# Nanobody mutations against a Bacillaceae MobA-like NTP transferase domain-containing protein

Target sequence: MTGIFAVILASGQSTRMGTPKLLLPWKGISIIEHILSNTFLFPFEGVKVVVPDSNVPLKRIVSTFPCDPINNHYPELGMGYSLSLAIRSLPPDAQAALILLGDQPKLHSDDIQNICESFLQKFLTKNEKSIIQMKYRDGFVGHPTLFSSHFFRELASINGDKGGKDIIRNNRRFLSHCLSEYPYPKDIDTPEDYQRLMIEGD

Starting nanobody, numbered sequentially along the chain: QVQLQESGGGLVEAGGSLRLSCLGSGLIDSFDTVGWFRQAPGKEREFVASILLDEDFTNYADSVKGRFTISRDNAKNTVYLQMSSLKPEDTAVYYCAGNEEWSSFVWGQGTQVTVSS

Modelled complex:
Amino acid sequence: MTGIFAVILASGQSTRMGTPKLLLPWKGISIIEHILSNTFLFPFEGVKVVVPDSNVPLKRIVSTFPCDPINNHYPELGMGYSLSLAIRSLPPDAQAALILLGDQPKLHSDDIQNICESFLQKFLTKNEKSIIQMKYRDGFVGHPTLFSSHFFRELASINGDKGGKDIIRNNRRFLSHCLSEYPYPKDIDTPEDYQRLMIEGD
Amino acid sequence: QVQLQESGGGLVEAGGSLRLSCLGSGLIDSFDTVGWFRQAPGKEREFVASILLDEDFTNYADSVKGRFTISRDNAKNTVYLQMSSLKPEDTAVYYCAGNEEWSSFVWGQGTQVTVSS
């Protein structure tokens, strides 16, 4: 994955869950460890993990992986701020950022592999400005989302709670989809979401 | 975050038709994708249909393809599920769901559909 940095956004607040959701167990490890373990199956140029500064147990788990933790002192500012912190931390020769969410434990490693391969084919052939978004078997779109380095200045400038959505909408001519054979890997945000995760049948 | 509310469920005979509605508390096109899921007693929640709002791209589960149609009406801020040729195995609670890439999946409260033989 030469030139591709993985960026895991793990700074979300657990307000609706009432407990730190990324620390909850599933299949013998925490929710965040599923994303970390899947990410480290691949030779990314580097792995950035944006964590809330106040969540000491999460920071401890993240420190057991060979990643670069990015402390977010203002998690209340939303996902766009978290993303901007990670993008600002990238070395100037980074070629792409693959954006992953820390609360999607059902994300398949095949989808990580395929979106990165899709970028590498485009980059090696044309070095084009690219946004690649997953499109799942059930028609839902979302993360992982890959941004080529052409977008890093815009991503680094995001203020407040805006994510990459406005950048995607304003740059749709550069957007392509990586097709997944799997259903959308639903995020865990409520106790009901966690209960559904614990029920087998994925 | 936009809240979703389903309506239009009820009792219907096999072979009949029913239209479900999913109304947003705010602009529903703030989502990337809106879809319908269903859950029968003792079963897991399963995908039914979805619409990718920016492209008007629709997708269907094999079990409903050709019988169900998902659509939207931006003026009414509503996504519809038109169900035709209903079968007893379509009996379930139907949930509307919306996804925006940078936020959580949003679920409605569900509406009961019962198909009698």

Every structure and effect described here comes from computational prediction, not from measurement.

## The loops facing target Val141 and Phe140

What does D32Y/E101Q do to the starting design, the first template? In CDR1, Asp32 rests on target Val141 and forms a salt bridge with Lys165. In CDR3, Glu101 hydrogen-bonds to target Gln133, His143 and Thr145. Predicted binding is much weaker. Tyr32 lies against target Gly142 and Lys165 without the salt bridge, and Gln101 keeps only a backbone bond to His143. The lost polar contacts may explain this, but neither mutation is tested alone.

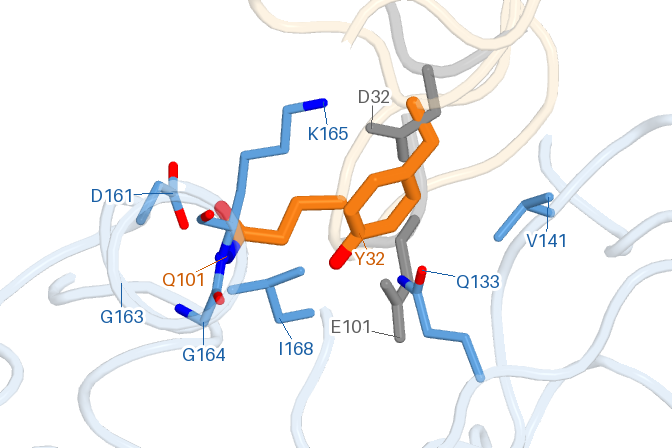
E101Q and D32Y near target Gln133, Val141 and Lys165, with old side chains gray, new ones orange and target residues blue. Each close-up shows one of several predicted models, with close polar atoms joined by dashes; the discussion ignores those that don't recur across predictions.

How does N59Y/N99L compare? Asn59 in CDR2 bonds to the backbone of target Arg137, and Asn99 in CDR3 bonds to target Tyr184 and the Val141 backbone. The pair is expected to reduce affinity. Tyr59 contacts target Asp138 and Gly139, and Leu99 contacts Phe140 and Tyr184, but the hydrogen bonds are gone. Extra bulk apparently does not make up for them.

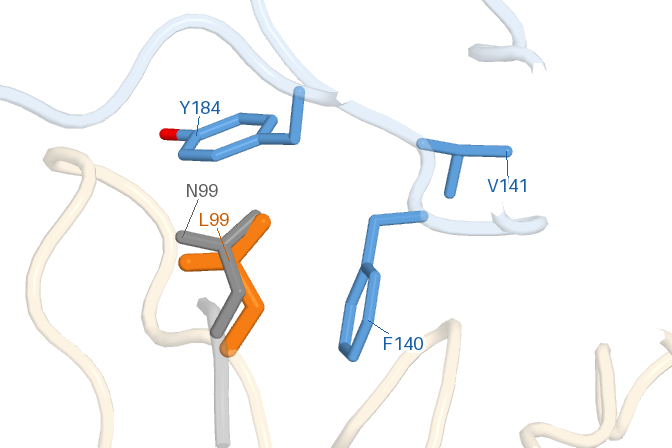
N99L beside target Phe140, Val141 and Tyr184.

What comes of D29K/S50V/E100D? The backbone of Asp29 in CDR1 bonds to target Arg169, Ser50 in CDR2 bonds to the target's Asp138 backbone beside Phe140, and Glu100 in CDR3 leans on target Lys165. The calculation strongly disfavors this step and cannot place the binder reliably. Valine lacks serine's hydroxyl, and lysine brings positive charge toward an arginine, so either could contribute.

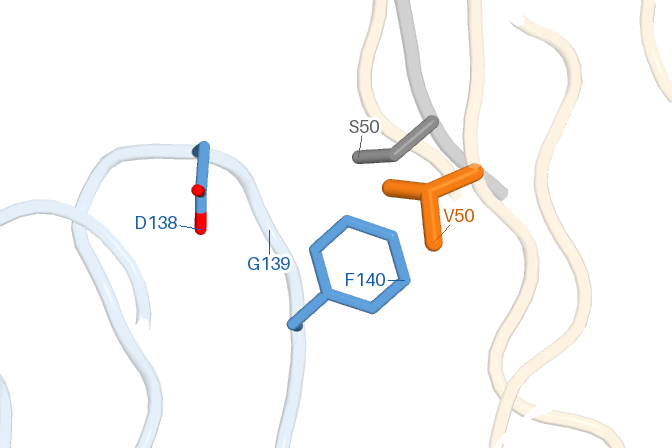
S50V beside target Asp138, Gly139 and Phe140.

## CDR2, CDR3 and their neighbors

What happens with D54Y/S104P? Asp54 in CDR2 forms salt bridges with target Arg169 and Arg172, while Ser104 in CDR3 bonds to target Asp187 and Asp189. This step is expected to enhance affinity and becomes the template. Tyr54 lies against target Arg172, Leu175 and His177 and bonds to Gln133 and His177. Pro104 stays in contact with target Asp189. The ring's broad contact plausibly outweighs the salt bridges, and proline may stiffen the loop.

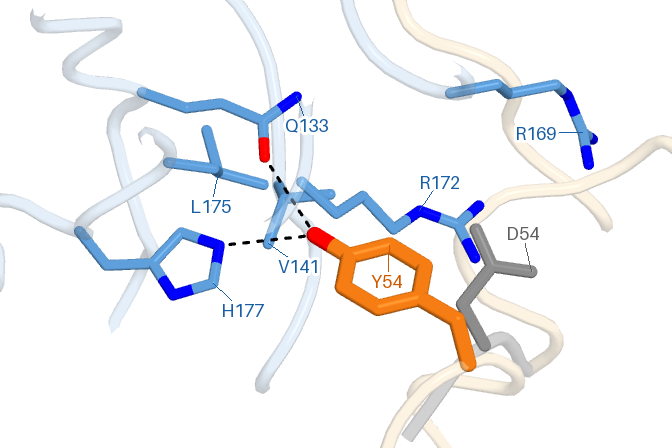
D54Y among target Gln133, Arg169, Arg172, Leu175 and His177.

Where does D32E/S50I/E101M lead? The template's Asp32 touches target Val141, Ser50 bonds to the target's Asp138 backbone, and Glu101 bonds to target Gln133, His143 and Thr145. The result is a large predicted loss. With no dependable model of the complex the cause is uncertain, though isoleucine, like valine before it, replaces a small hydrogen-bonding residue with a branched hydrophobic one.

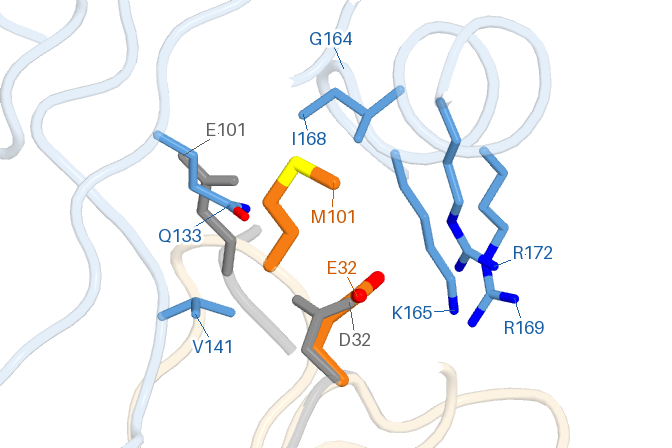
E101M and D32E laid onto the template's pose, near target Gln133, Val141 and Lys165.

What about two aromatic residues, D32Y/L52W? Both Asp32 and the CDR2 residue Leu52 sit against target Val141. The pair is expected to hurt badly, and the binder finds no convincing position. Two large rings may crowd the space around that valine.

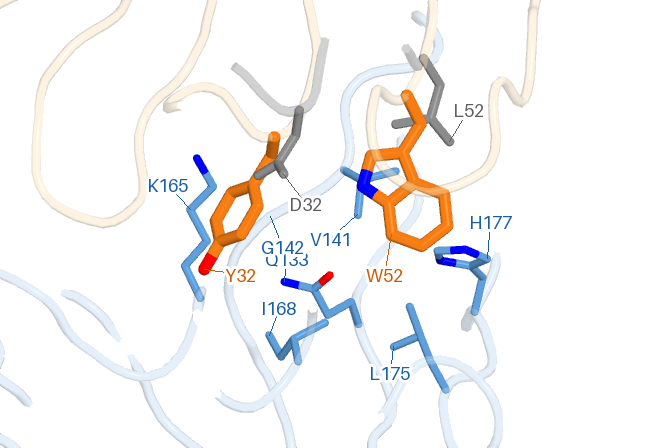
L52W and D32Y near target Val141, Lys165 and His177.

How do the smaller side chains of S50G/N99S fare? Ser50 and Asn99 both touch target Phe140 and bond to the target backbone, at Asp138 and Val141 respectively. Predicted binding is far weaker, and the arrangement of the complex is uncertain. Trimming both probably loosens the hold on this stretch.

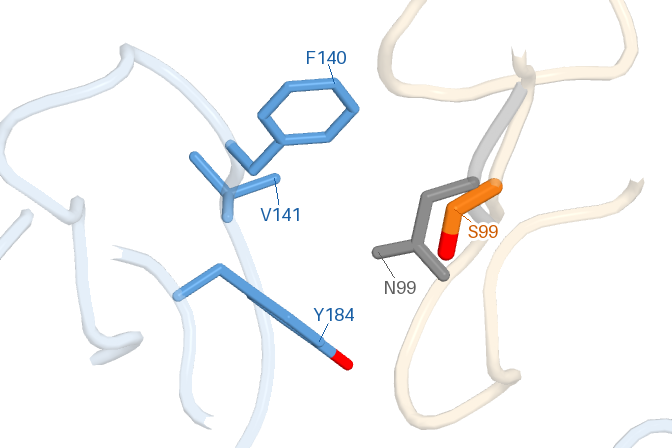
N99S laid onto the template's pose, beside target Phe140, Val141 and Tyr184.

What is the effect of D29E/D32E/E101Y? Asp29 bonds through its backbone to target Arg169, Asp32 touches target Val141, and Glu101 bonds to target Gln133, His143 and Thr145. The calculation disfavors the combination. Glu29 only grazes target Arg169, and Glu32 picks up a bond to Gln133. Tyr101 fits against target His143, Thr145, Phe147 and Ile168 but makes none of the old hydrogen bonds. Losing the backbone bonds at binder positions 29 and 101 may matter more than the added packing.

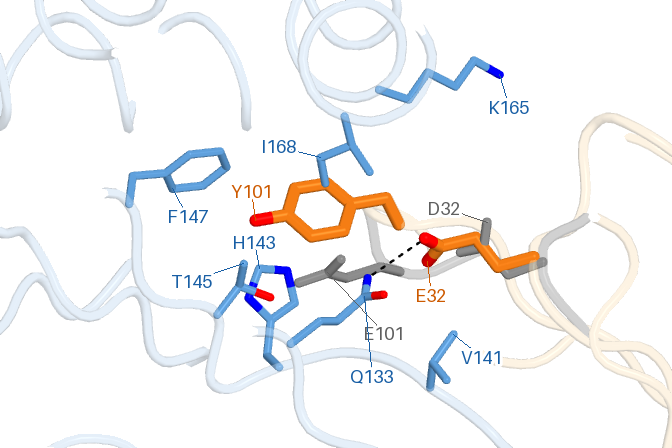
E101Y and D32E near target Gln133, His143, Thr145, Phe147 and Ile168.

## Around target Phe140 and along CDR1

What does T33I/F105W bring? Thr33 in CDR1 bonds to the target's Gly139 backbone and touches Phe140, while Phe105 in CDR3 nestles against target Phe140 and Tyr184. Affinity is expected to fall sharply, and no reliable complex emerges. Isoleucine cannot supply threonine's hydroxyl, and tryptophan may be too large for the site.

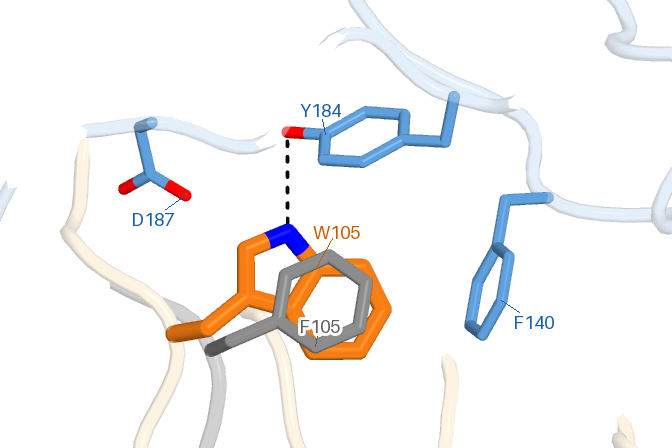
F105W beside target Phe140, Tyr184 and Asp187.

What follows from G35E/Y54L? Gly35 in CDR1 just brushes target Phe140, and Tyr54 covers target Arg172, Leu175 and His177, bonding to Gln133 and His177. This is a large predicted loss, with the binder's placement unresolved. Glutamate may put charge and bulk where there is little room, and leucine gives up the tyrosine's hydrogen bonds.

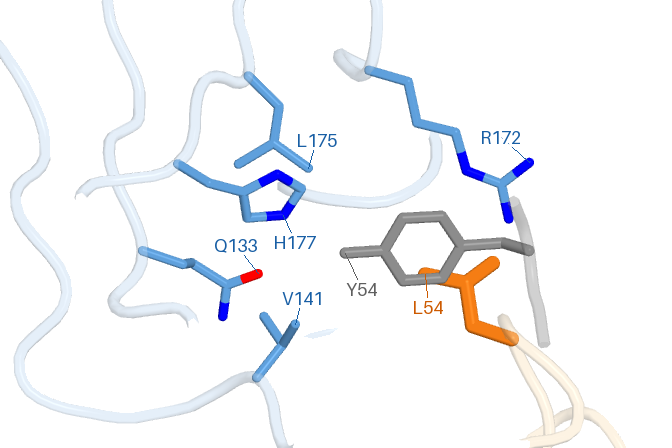
Y54L among target Gln133, Arg172, Leu175 and His177.

How does S30D/E101A change things? The backbone of Ser30 in CDR1 bonds to target Lys165, and Glu101 still bonds to target Gln133, His143 and Thr145. The calculation favors this step, which is carried forward as the template. Asp30 bonds through its backbone to target Arg169, and binder Asp32 gains a salt bridge with target Arg172. Ala101 keeps the backbone bond to target His143, so the glutamate side chain appears dispensable. A more acidic CDR1 may suit this basic helix of the target.

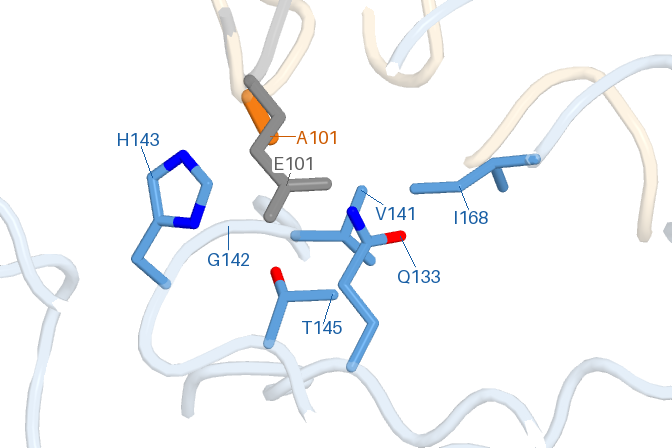
E101A near target Gln133, Gly142, His143 and Thr145.

What if CDR1 takes D30S/D32E/T33G? Asp30 bonds to target Arg169, Asp32 touches target Val141 and pairs with Arg172, and Thr33 contacts target Gly139 and Phe140. Predicted binding is much weaker, with no trustworthy geometry. Serine at 30 served in earlier templates, so the longer acid at 32 or the loss of threonine seems the likelier cause.

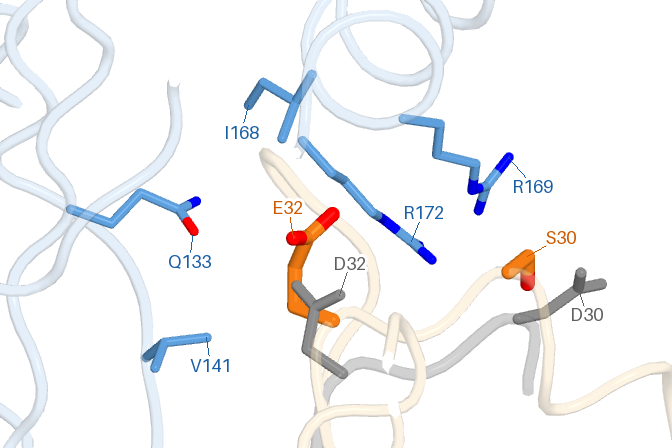
D32E and D30S near target Val141, Arg169 and Arg172.

How does G35L/L52V turn out? Gly35 lies at the edge of target Phe140, and Leu52 rests on target Val141. The calculation strongly disfavors the pair and settles on no clear binding mode. Leucine may crowd the phenylalanine, while the shorter valine may fall short of its partner.

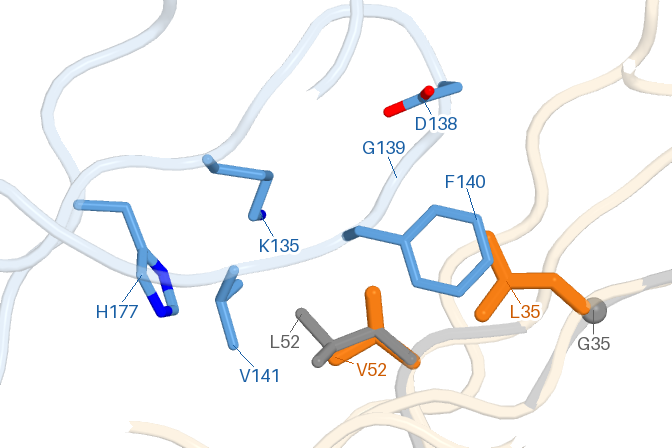
L52V and G35L laid onto the template's pose, near target Phe140 and Val141.

And G35P/N59S? Gly35 has only marginal contact with target Phe140, and Asn59 touches target Asp138. This step is expected to reduce affinity greatly. The binder shifts: Pro35 presses on target Gly139 and Phe140, Ser59 bonds to target Lys135, and framework Phe47 loses contact with target Phe140. The shift fits the idea that position 35 has little room for a side chain.

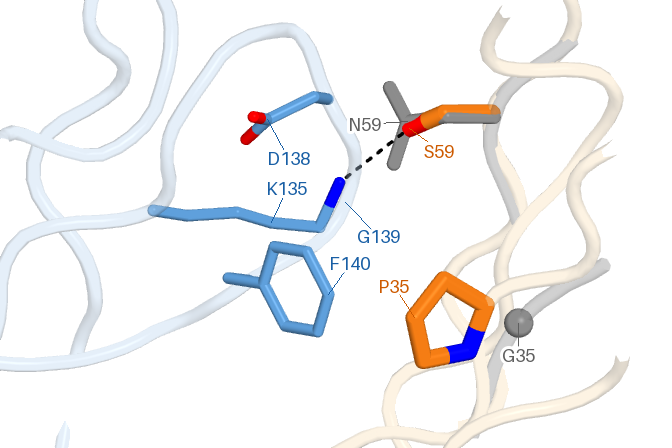
N59S and G35P near target Lys135, Gly139 and Phe140, with the old binder laid onto the new pose.

## CDR3 and the CDR2 edge

What does E100D/P104S do? Glu100 leans on target Lys165, and Pro104 touches target Asp189. Together the mutations are expected to hurt. Yet Asp100 gains a salt bridge with target Lys165, and Ser104 bonds to target Asp187. These contacts do not explain the outcome, though losing proline's rigidity might.

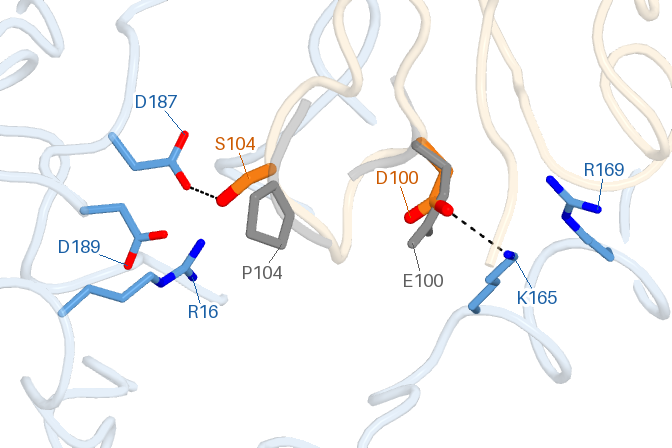
P104S and E100D near target Lys165, Asp187 and Asp189.

How does E55D/F57S/A101Q fare? In CDR2, Glu55 forms a salt bridge with target Lys135, and Phe57 lies against the same lysine. Ala101 touches target Gly142 and His143. The step is a predicted gain and is kept. Asp55 has no stable partner, but Ser57 bonds to target Lys135. Gln101 bonds to target Gln133, His143 and Thr145, restoring glutamate's network without its charge, which may help. Since glutamine fits here, the loss with D32Y/E101Q more likely comes from Tyr32 or from the pairing.

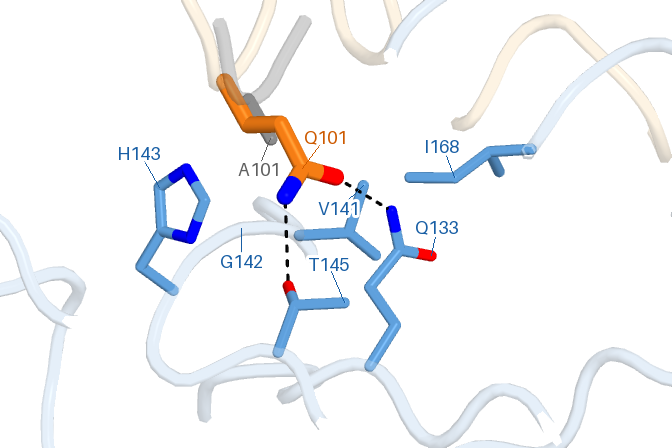
A101Q near target Gln133, His143 and Thr145.

## What the target wants

The best design overall carries S30D/D54Y/E55D/F57S/E101Q/S104P, and its predicted binding is far stronger than that of the start: QVQLQESGGGLVEAGGSLRLSCLGSGLIDDFDTVGWFRQAPGKEREFVASILLYDDSTNYADSVKGRFTISRDNAKNTVYLQMSSLKPEDTAVYYCAGNEQWSPFVWGQGTQVTVSS

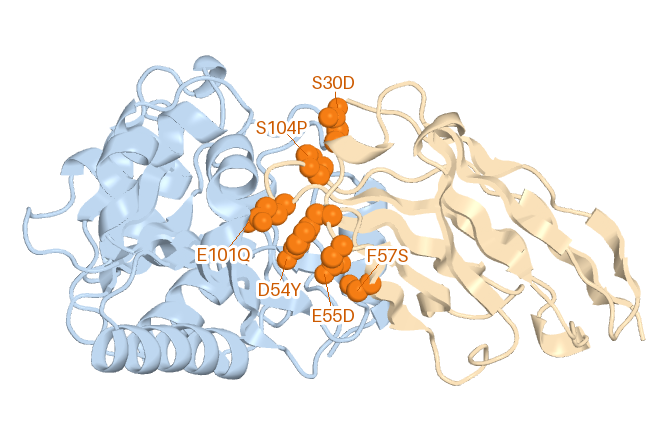
The final complex, with the target pale blue, the binder pale orange and side chains that differ from the start as orange spheres.

The predictions favor a close fit around target Asp138 to Val141. On the binder, that means small polar Thr33, Ser50 and Asn99, glycine at 35, and hydrophobic Phe37, Leu52 and Phe105. Binder Trp102, never mutated, fills a pocket lined by target Met79, Leu83, Ile99, Phe147 and Ile168. Beside it, the favored designs all keep the backbone bond from binder position 101 to target His143, with glutamine or alanine as the side chain once the original glutamate is replaced.

Around this core, the calculation favors aspartates at binder positions 29, 30 and 32 facing the target's basic helix, Tyr54 against target Arg172, Leu175 and His177, and Pro104 by target Asp189. Serine at 57 offers a hydrogen bond to target Lys135.

Every step that enlarges binder position 32, replaces Gly35, or alters Thr33, Ser50, Leu52 or Asn99 is disfavored, so these are the changes to avoid. Because mutations always come in groups, these preferences remain inferences about single positions.